Interviewer: How does a small protein grip a sheet surface where greasy side chains lie among charged ones and backbone is left exposed? That is the problem this site poses, on a cupin domain-containing protein from Pseudomonadota.

The target: MKVAFNAGGRVGIWECQPGGWPVVDRPDTEIAYILSGVADITDSDGIVRTISGGDMLILPPGWSGRWDVKETVRKFYAIY

The starting minibinder: GKRKIMYTFRIEEEEMEELVERFEEFERRYKGSEKGKKYETLFYNLFRHLRKKAIEKGGGDPRVPIDVKEVLESPEFIEEVDEFERRR

Predicted complex (target, then binder):
């Protein structure tokens, strides 16, 4: 369950099974702490970064890229 | 007008795992209530301070690790927690 919201902040825990999807032109900022799991994230410049438990990431407004979840990801996040 | 690049950085702080447990417990108990909304706001502000610290400490290099304890012990964050506790 993923929540994007443009009227205020959202905080939550999110879980996603293996799979992949593109992200096009995010409207907001996401900051997330990865609780567990493994994903490859393709950044706007095409560079792939592997993230896993203990990693934190920031996706700024306007960001485009791609998520490829390899092992079920749980994350603790805020979107604003 | 640069391409919009993600930042990634490492946190290996036991405090984050405990904060997640507290968030899950509060969400379970108070989901949909006024108190639950107040706790969500507190966690939202925690993330805002973590983002700020990660950017500032990295000097433009998001791969520099941040210390969650610096945020948790900051006067700004402590005052927000104290303010929150006073209003319940």
């Amino acid at each position: 369950m993923k929540v994007a919201f443009n009227a205020g902040g959202r905080v939550g825990i999110w879980e996603c099974q293996p799979g992949g999807w593109p992200v096009v032109d995010r409207p907001d900022t996401e900051i997330a702490y990865i609780l567990s799991g493994v994903a490859d994230i393709t950044d706007s410049d095409g560079i792939v970064r592997t993230i896993s438990g203990g990693d934190m990431l920031i996706l700024p407004p306007g960001w485009s890229g791609r998520w490829d979840v390899k092992e079920t990801v749980r994350k603790f996040y805020a979107i604003y | 007008g640069k391409r919009k690049i993600m930042y990634t950085f490492r946190i290996e702080e036991e405090e984050m795992e405990e904060l997640v447990e507290r968030f899950e417990e509060f969400e379970r108990r108070y989901k949909g209530s006024e108190k639950g909304k107040k706790y969500e706001t507190l966690f939202y502000n925690l993330f805002r301070h973590l983002r700020k610290k990660a950017i500032e400490k990295g000097g433009g290099d998001p791969r520099v690790p941040i210390d969650v304890k610096e945020v948790l012990e900051s006067p700004e964050f402590i005052e927000e927690v104290d303010e929150f506790e006073r209003r319940r």

Designer: The binder lays a strand alongside one of the target's and covers the adjoining face with two helices. Every structure and outcome here is a computational prediction, with no assay behind it.

Interviewer: Take M16T with F43D. The binder's Met16 touches the target's Tyr33 and Phe76, and its Phe43 also meets Phe76. How would affinity compare with the start?

Designer: Predicted affinity is lower, and no reliable pose emerges. Polar replacements probably suit this aromatic patch poorly, though neither can be blamed alone.

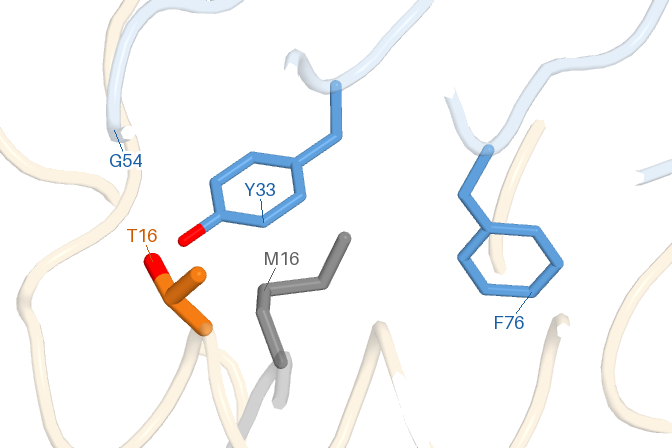
M16T overlaid on the earlier pose near Tyr33 and Phe76, with the old side chain gray, the new one orange and target residues blue. In every panel, a dashed line is a polar contact in that particular model; the text counts only contacts that most of the models share.

Interviewer: Next, K4E with E17L. Lys4 hydrogen-bonds through backbone to the target's Ser44 and touches Gly62 and Trp63; Glu17 has no steady partner. The effect?

Designer: None, as predicted. Glu4 keeps the bond and loses Trp63, while Leu17 only grazes the target's Leu35. A backbone bond can survive a charge reversal.

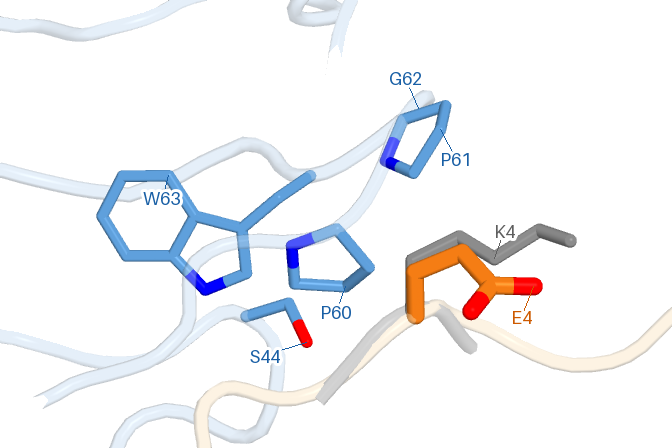
K4E beside the target's Ser44, Gly62 and Trp63.

Interviewer: The binder's Asp61 has no lasting target contact. What does D61E do to affinity?

Designer: Leaves it alone, in the prediction. Glu61 makes none either. The binder's Arg63 gains bonds to the target's Thr50 and Asp55 while its Lys4 and Met6 lose backbone bonds, perhaps an even trade.

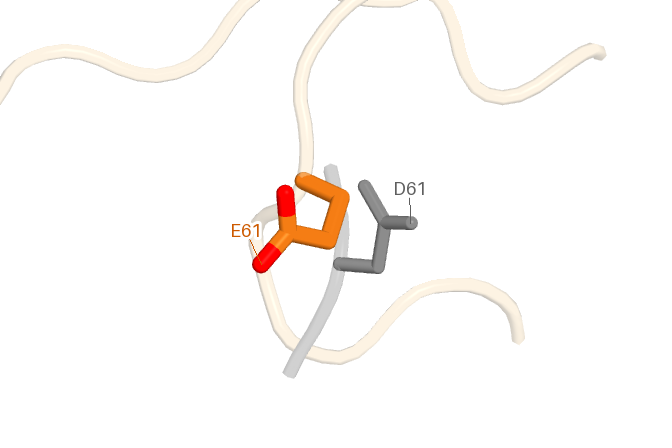
D61E, with no target residue close enough to draw.

Interviewer: Imagine only Y44I. Tyr44, in the second helix, lies against the target's Gly9, Val11, Ala78 and Tyr80. How does affinity compare?

Designer: It is predicted to be higher, making this the current lead. Ile44 touches the target's Arg10, Val11 and Tyr80. Elsewhere, the binder's Thr8 reaches Leu57 and its Glu24 loses a salt bridge to Arg74. A compact hydrophobe may let the helix settle better.

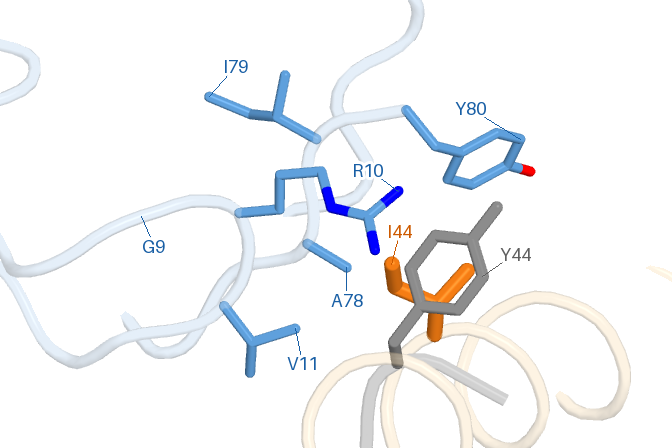
Y44I among the target's Gly9, Arg10, Val11, Ala78 and Tyr80.

Interviewer: Now F9M, E24F and E40Y. Phe9 pairs backbones with the target's Met56 and touches Ile58, Glu24 meets Ile13, and Glu40 skims the stretch from Gly8 to Val11. Your short verdict?

Designer: A steep predicted decline, without a dependable pose. New rings in place of the glutamates may crowd the interface, but the mutations cannot be separated.

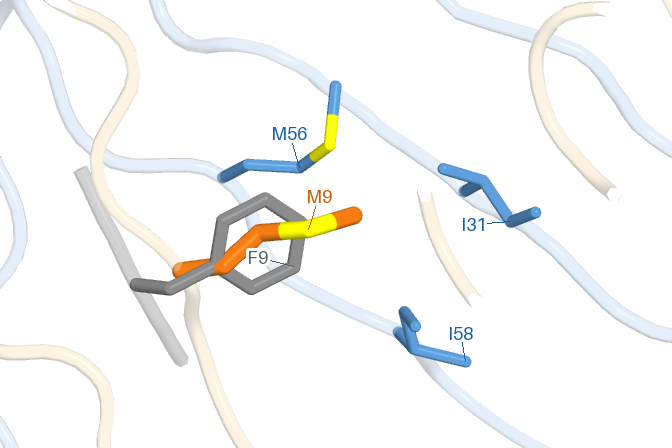
F9M near the target's Ile31, Met56 and Ile58.

Interviewer: Ile5, in the binder's opening loop, touches the target's Asp43. What does I5T do?

Designer: It leaves predicted affinity about level. Thr5 touches Asp43 and Asp45, so this acidic spot apparently does not need a hydrophobe.

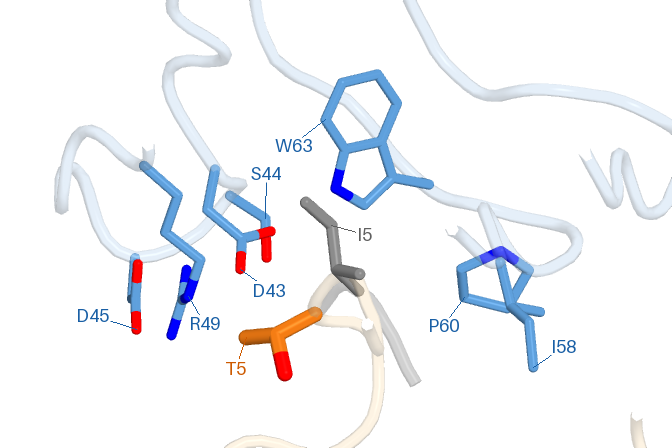
I5T beside the target's Asp43, Ser44 and Asp45.

Interviewer: Picture the lead with R48Y, L50M and R51L. Arg48 rests on the target's Tyr80, Leu50 on Met56, and Arg51 on Ile31 and Ile58. How would it compare?

Designer: Predicted affinity is much lower, with no trustworthy placement. Arginine can offer its carbon stem to a greasy surface while its charge stays in water, an arrangement this design may lose.

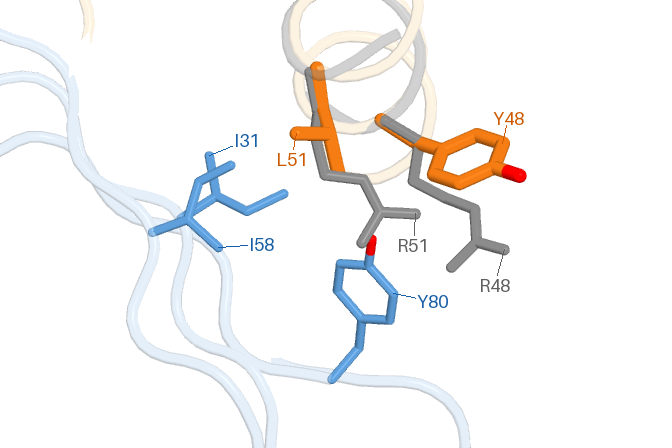
R51L and R48Y near the target's Ile31, Ile58 and Tyr80.

Interviewer: Consider F9V, I11V and F43L. Phe9 covers the target's Met56 and Ile58, Ile11 meets Tyr33 and Met56, and Phe43 meets the target's Val11 and Phe76. In a word?

Designer: Improvement, predicted to be large, so this becomes the current lead. The binder's Val9 and Val11 keep their backbone bonds to Met56 and Gly54, Leu43 retains only the target's Val11, and Glu24 regains its salt bridge. Smaller hydrophobes may seat the binder more snugly, though the credit belongs to the set.

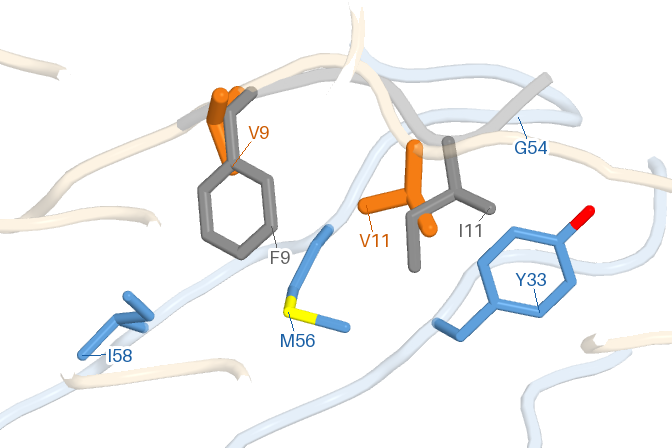
I11V and F9V beside the target's Tyr33, Gly54, Met56 and Ile58.

Interviewer: What do E17A, I44V and F47E do? Glu17 brushes the target's Tyr33, Ile44 touches Arg10, Val11 and Tyr80, and Phe47 sits among Ile31, Phe76, Tyr77 and Ala78.

Designer: They sharply reduce predicted affinity, leaving the pose uncertain. A charge in Phe47's greasy pocket is the likeliest cause, but it is not isolated.

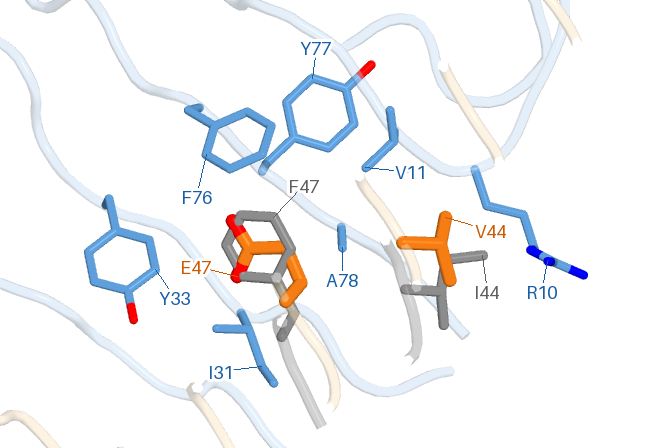
F47E and I44V near the target's Val11, Ile31, Phe76 and Ala78.

Interviewer: Suppose the lead takes I5K and T8I. Ile5 now just brushes the target's Asp43, Pro60 and Trp63, and Thr8 lightly meets Arg49, Ile51, Met56 and Leu57. Higher, lower or comparable?

Designer: Higher predicted affinity, and both carry forward in the current lead. Lys5 forms a salt bridge with the target's Asp45, while Ile8 nestles against Arg49, Ile51, Asp55 and Leu57. Charge pairing and fuller packing could each contribute.

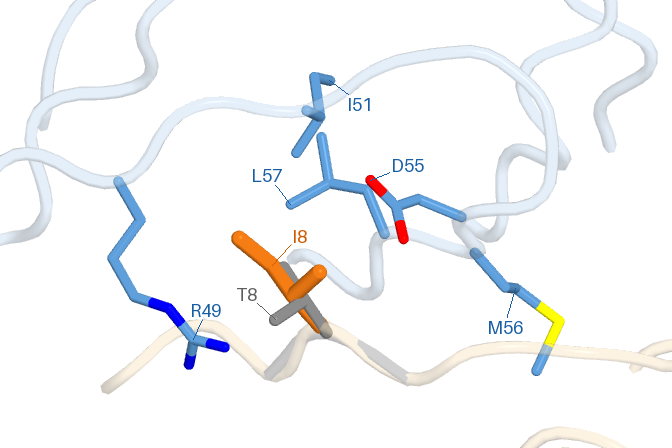
T8I among the target's Arg49, Ile51, Asp55 and Leu57.

Interviewer: Then F47G with R88Q. Phe47 still fills the target's pocket by Ile31 and Phe76; Arg88 has no steady partner. Briefly?

Designer: A large predicted decline, with no credible pose. Glycine would empty the pocket and loosen the helix, making it the stronger suspect.

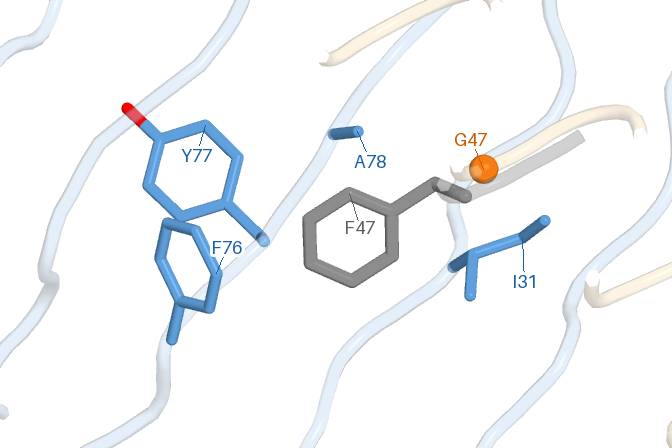
F47G facing the target's Ile31, Phe76, Tyr77 and Ala78.

Interviewer: What about I8T, F47Y and L50G? Ile8 lies by the target's Ile51 and Leu57, Phe47 in its pocket, and Leu50 against Met56.

Designer: They cut predicted affinity heavily, and the complex cannot be placed reliably. Two mutations remove hydrophobic bulk and the other may bury a hydroxyl; any could matter.

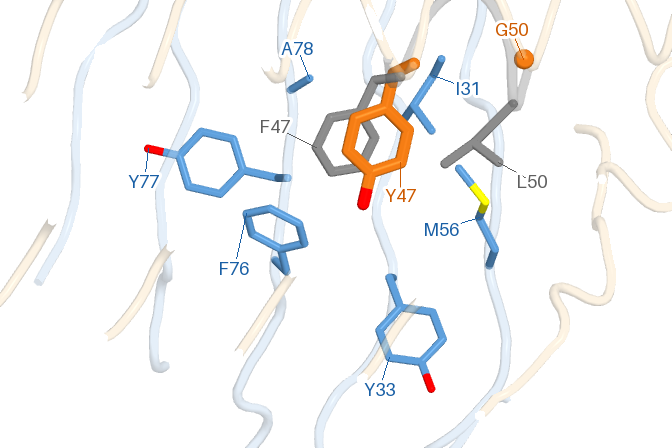
F47Y and L50G near the target's Ile31, Met56 and Phe76.

Interviewer: Imagine F23Y with G36L. Phe23, in the first helix, covers the target's Val11, Gly12, Ile13 and Phe76, while Gly36 has no regular contact. How does that compare?

Designer: Predicted affinity is comparable. Tyr23 keeps those contacts and hydrogen-bonds to the target's Val11 backbone, but the binder's Glu40 loses its bond there, possibly cancelling the gain. Leu36 finds no partner.

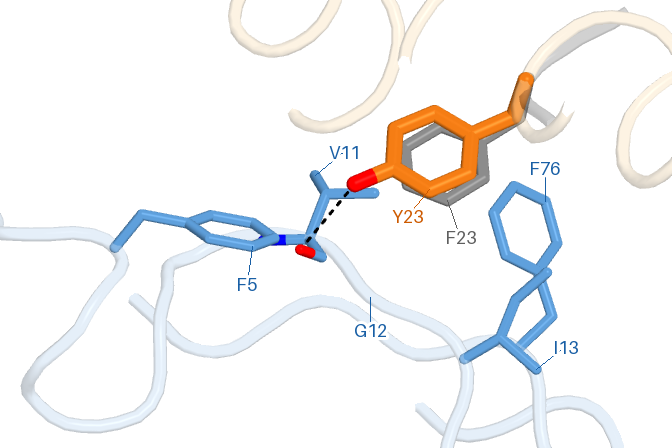
F23Y beside the target's Val11, Gly12, Ile13 and Phe76.

Interviewer: And F23Y, from the same starting contacts, with R88Q at the binder's free end? What is the effect?

Designer: Essentially none is predicted. Tyr23 makes the same bond, apparently worth little overall. Gln88 stays off the target, and its harmlessness here points to F47G as the earlier culprit.

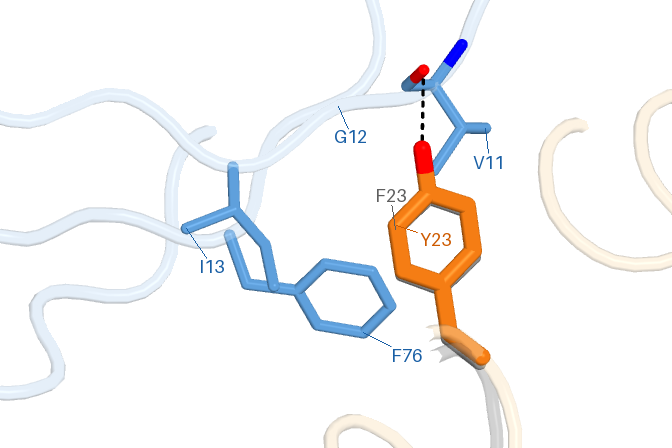
F23Y with the target's Val11, Gly12, Ile13 and Phe76.

Interviewer: Glu40 touches the target's Arg10 and Val11 and hydrogen-bonds to the Val11 backbone. What does E40L do?

Designer: Reduces predicted affinity. Leu40 loses those contacts and meets the target's Ala4 instead. This exposed backbone seems to favor a polar partner, which leucine cannot provide.

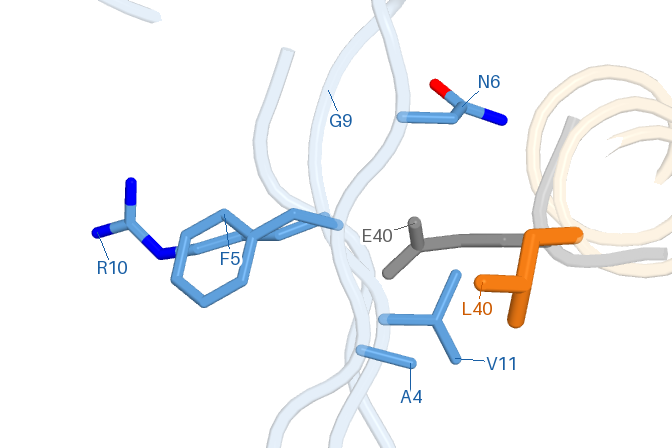
E40L near the target's Ala4, Arg10 and Val11.

Interviewer: Picture M6L, Y7W and I8Y. Met6 nestles among the target's Ile41, Asp43, Arg49, Leu57 and Trp63, Tyr7 pairs with Ile58, and Ile8 covers Ile51 and Leu57. How would affinity compare?

Designer: It is predicted to be lower. Leu6 and Trp7 keep their predecessors' contacts, while Tyr8 bonds to the target's Asp55 but loses Leu57. That loss may matter, though the contacts do not single out a cause.

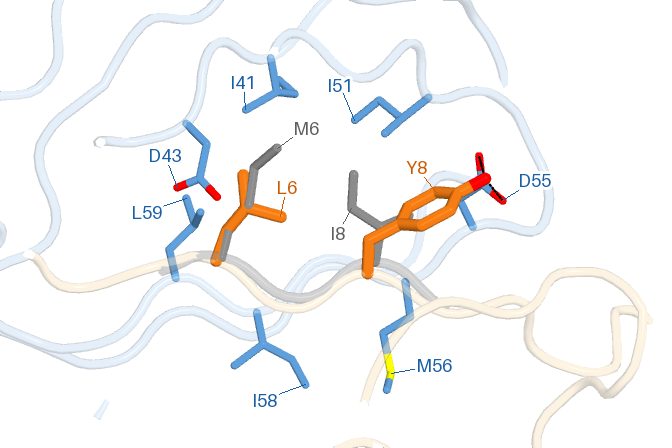
M6L and I8Y near the target's Ile41, Asp43, Ile51 and Asp55.

Interviewer: Take V9M with E40R. Val9 pairs with and rests against the target's Met56, and Glu40 engages Arg10 and Val11. In a word?

Designer: Decline, by prediction. Met9 and Arg40 both retain hydrogen bonds but lose their packing. Arg40 also brings positive charge near the target's Arg10, which may be unfavorable.

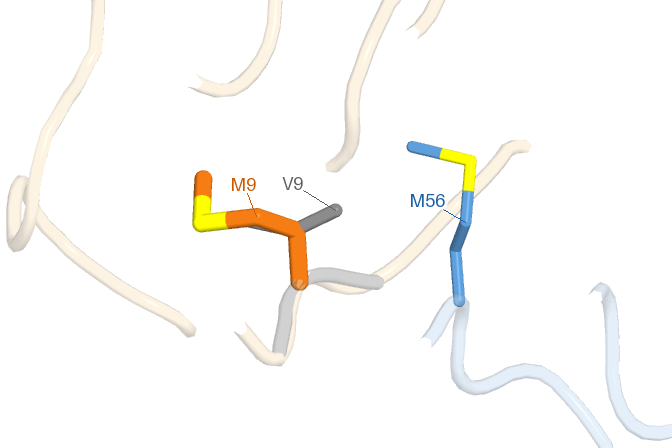
V9M beside the target's Met56.

Interviewer: Glu13, early in the first helix, touches the target's Gly54. What does E13P do?

Designer: It leaves predicted affinity roughly unchanged. Pro13 only grazes the target's Tyr33. Helix starts often accept proline, and the Gly54 contact seems dispensable.

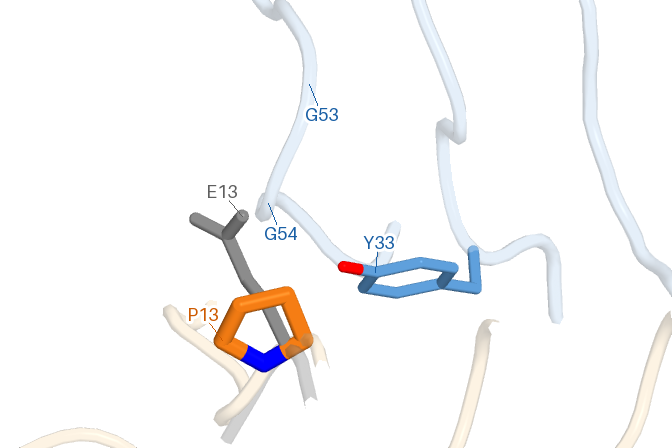
E13P near the target's Tyr33, Gly53 and Gly54.

Interviewer: Imagine R3E, I8V and F47L. Arg3 bonds to the target's Ser44 backbone, Ile8 reaches Ile51 and Leu57, and Phe47 occupies its pocket. How does this design compare?

Designer: Predicted affinity is far lower. Glu3 loses Ser44, Val8 loses Leu57, and Leu47 loses Tyr77; the binder's Glu40 also drops its backbone bond. Underfilled sites and a negative charge near an acidic loop may add up.

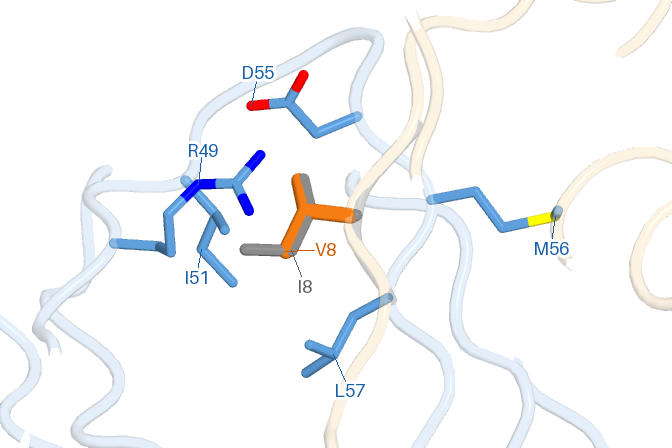
I8V among the target's Arg49, Ile51, Asp55 and Leu57.

Interviewer: Which design comes out best overall?

Designer: The one carrying Y44I, F9V, I11V, F43L, I5K and T8I. It is predicted to bind far better than the start, with a confidently modelled interface.

Its sequence: GKRKKMYIVRVEEEEMEELVERFEEFERRYKGSEKGKKYETLLINLFRHLRKKAIEKGGGDPRVPIDVKEVLESPEFIEEVDEFERRR

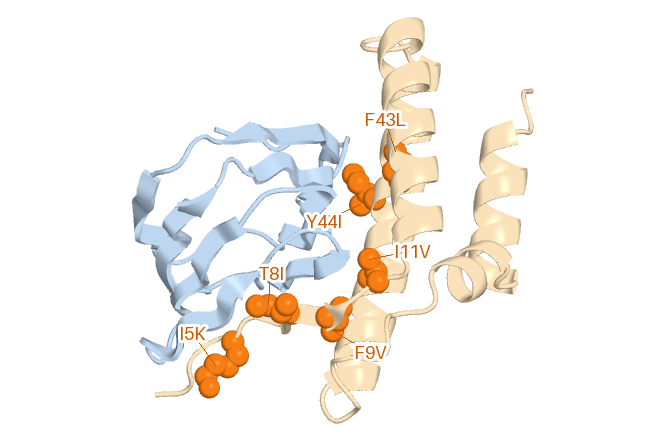
The final complex, with the target pale blue, the binder pale orange and side chains that differ from the start as orange spheres.

Interviewer: So what does this target want from a binder?

Designer: The predictions favor a binder strand that pairs backbones with the target's Ile58, Met56 and Gly54 through positions 7, 9 and 11. They favor valines at 9 and 11, isoleucine at 8 reaching the target's Leu57, and Met6 tucked beside it. On the helices, the favored design puts Phe47 in the pocket by the target's Ile31 and Phe76, an aromatic ring at 23, aliphatic side chains at 43 and 44, and Met16 and Leu50 over neighboring greasy patches.

Around that core, they favor matched polar groups: the binder's Lys5, Arg10 and Glu24 opposite the target's Asp45, Asp55 and Arg74, and Glu40 at the target's Val11 backbone. They argue against leucine at 40, charges in the hydrophobic core, shrinking Phe47 or Ile8, and replacing Arg48 and Arg51 with hydrophobes. Apart from Y44I and E40L, most of these preferences rest on grouped mutations or modelled contacts, so they are firmer for combinations than for single residues.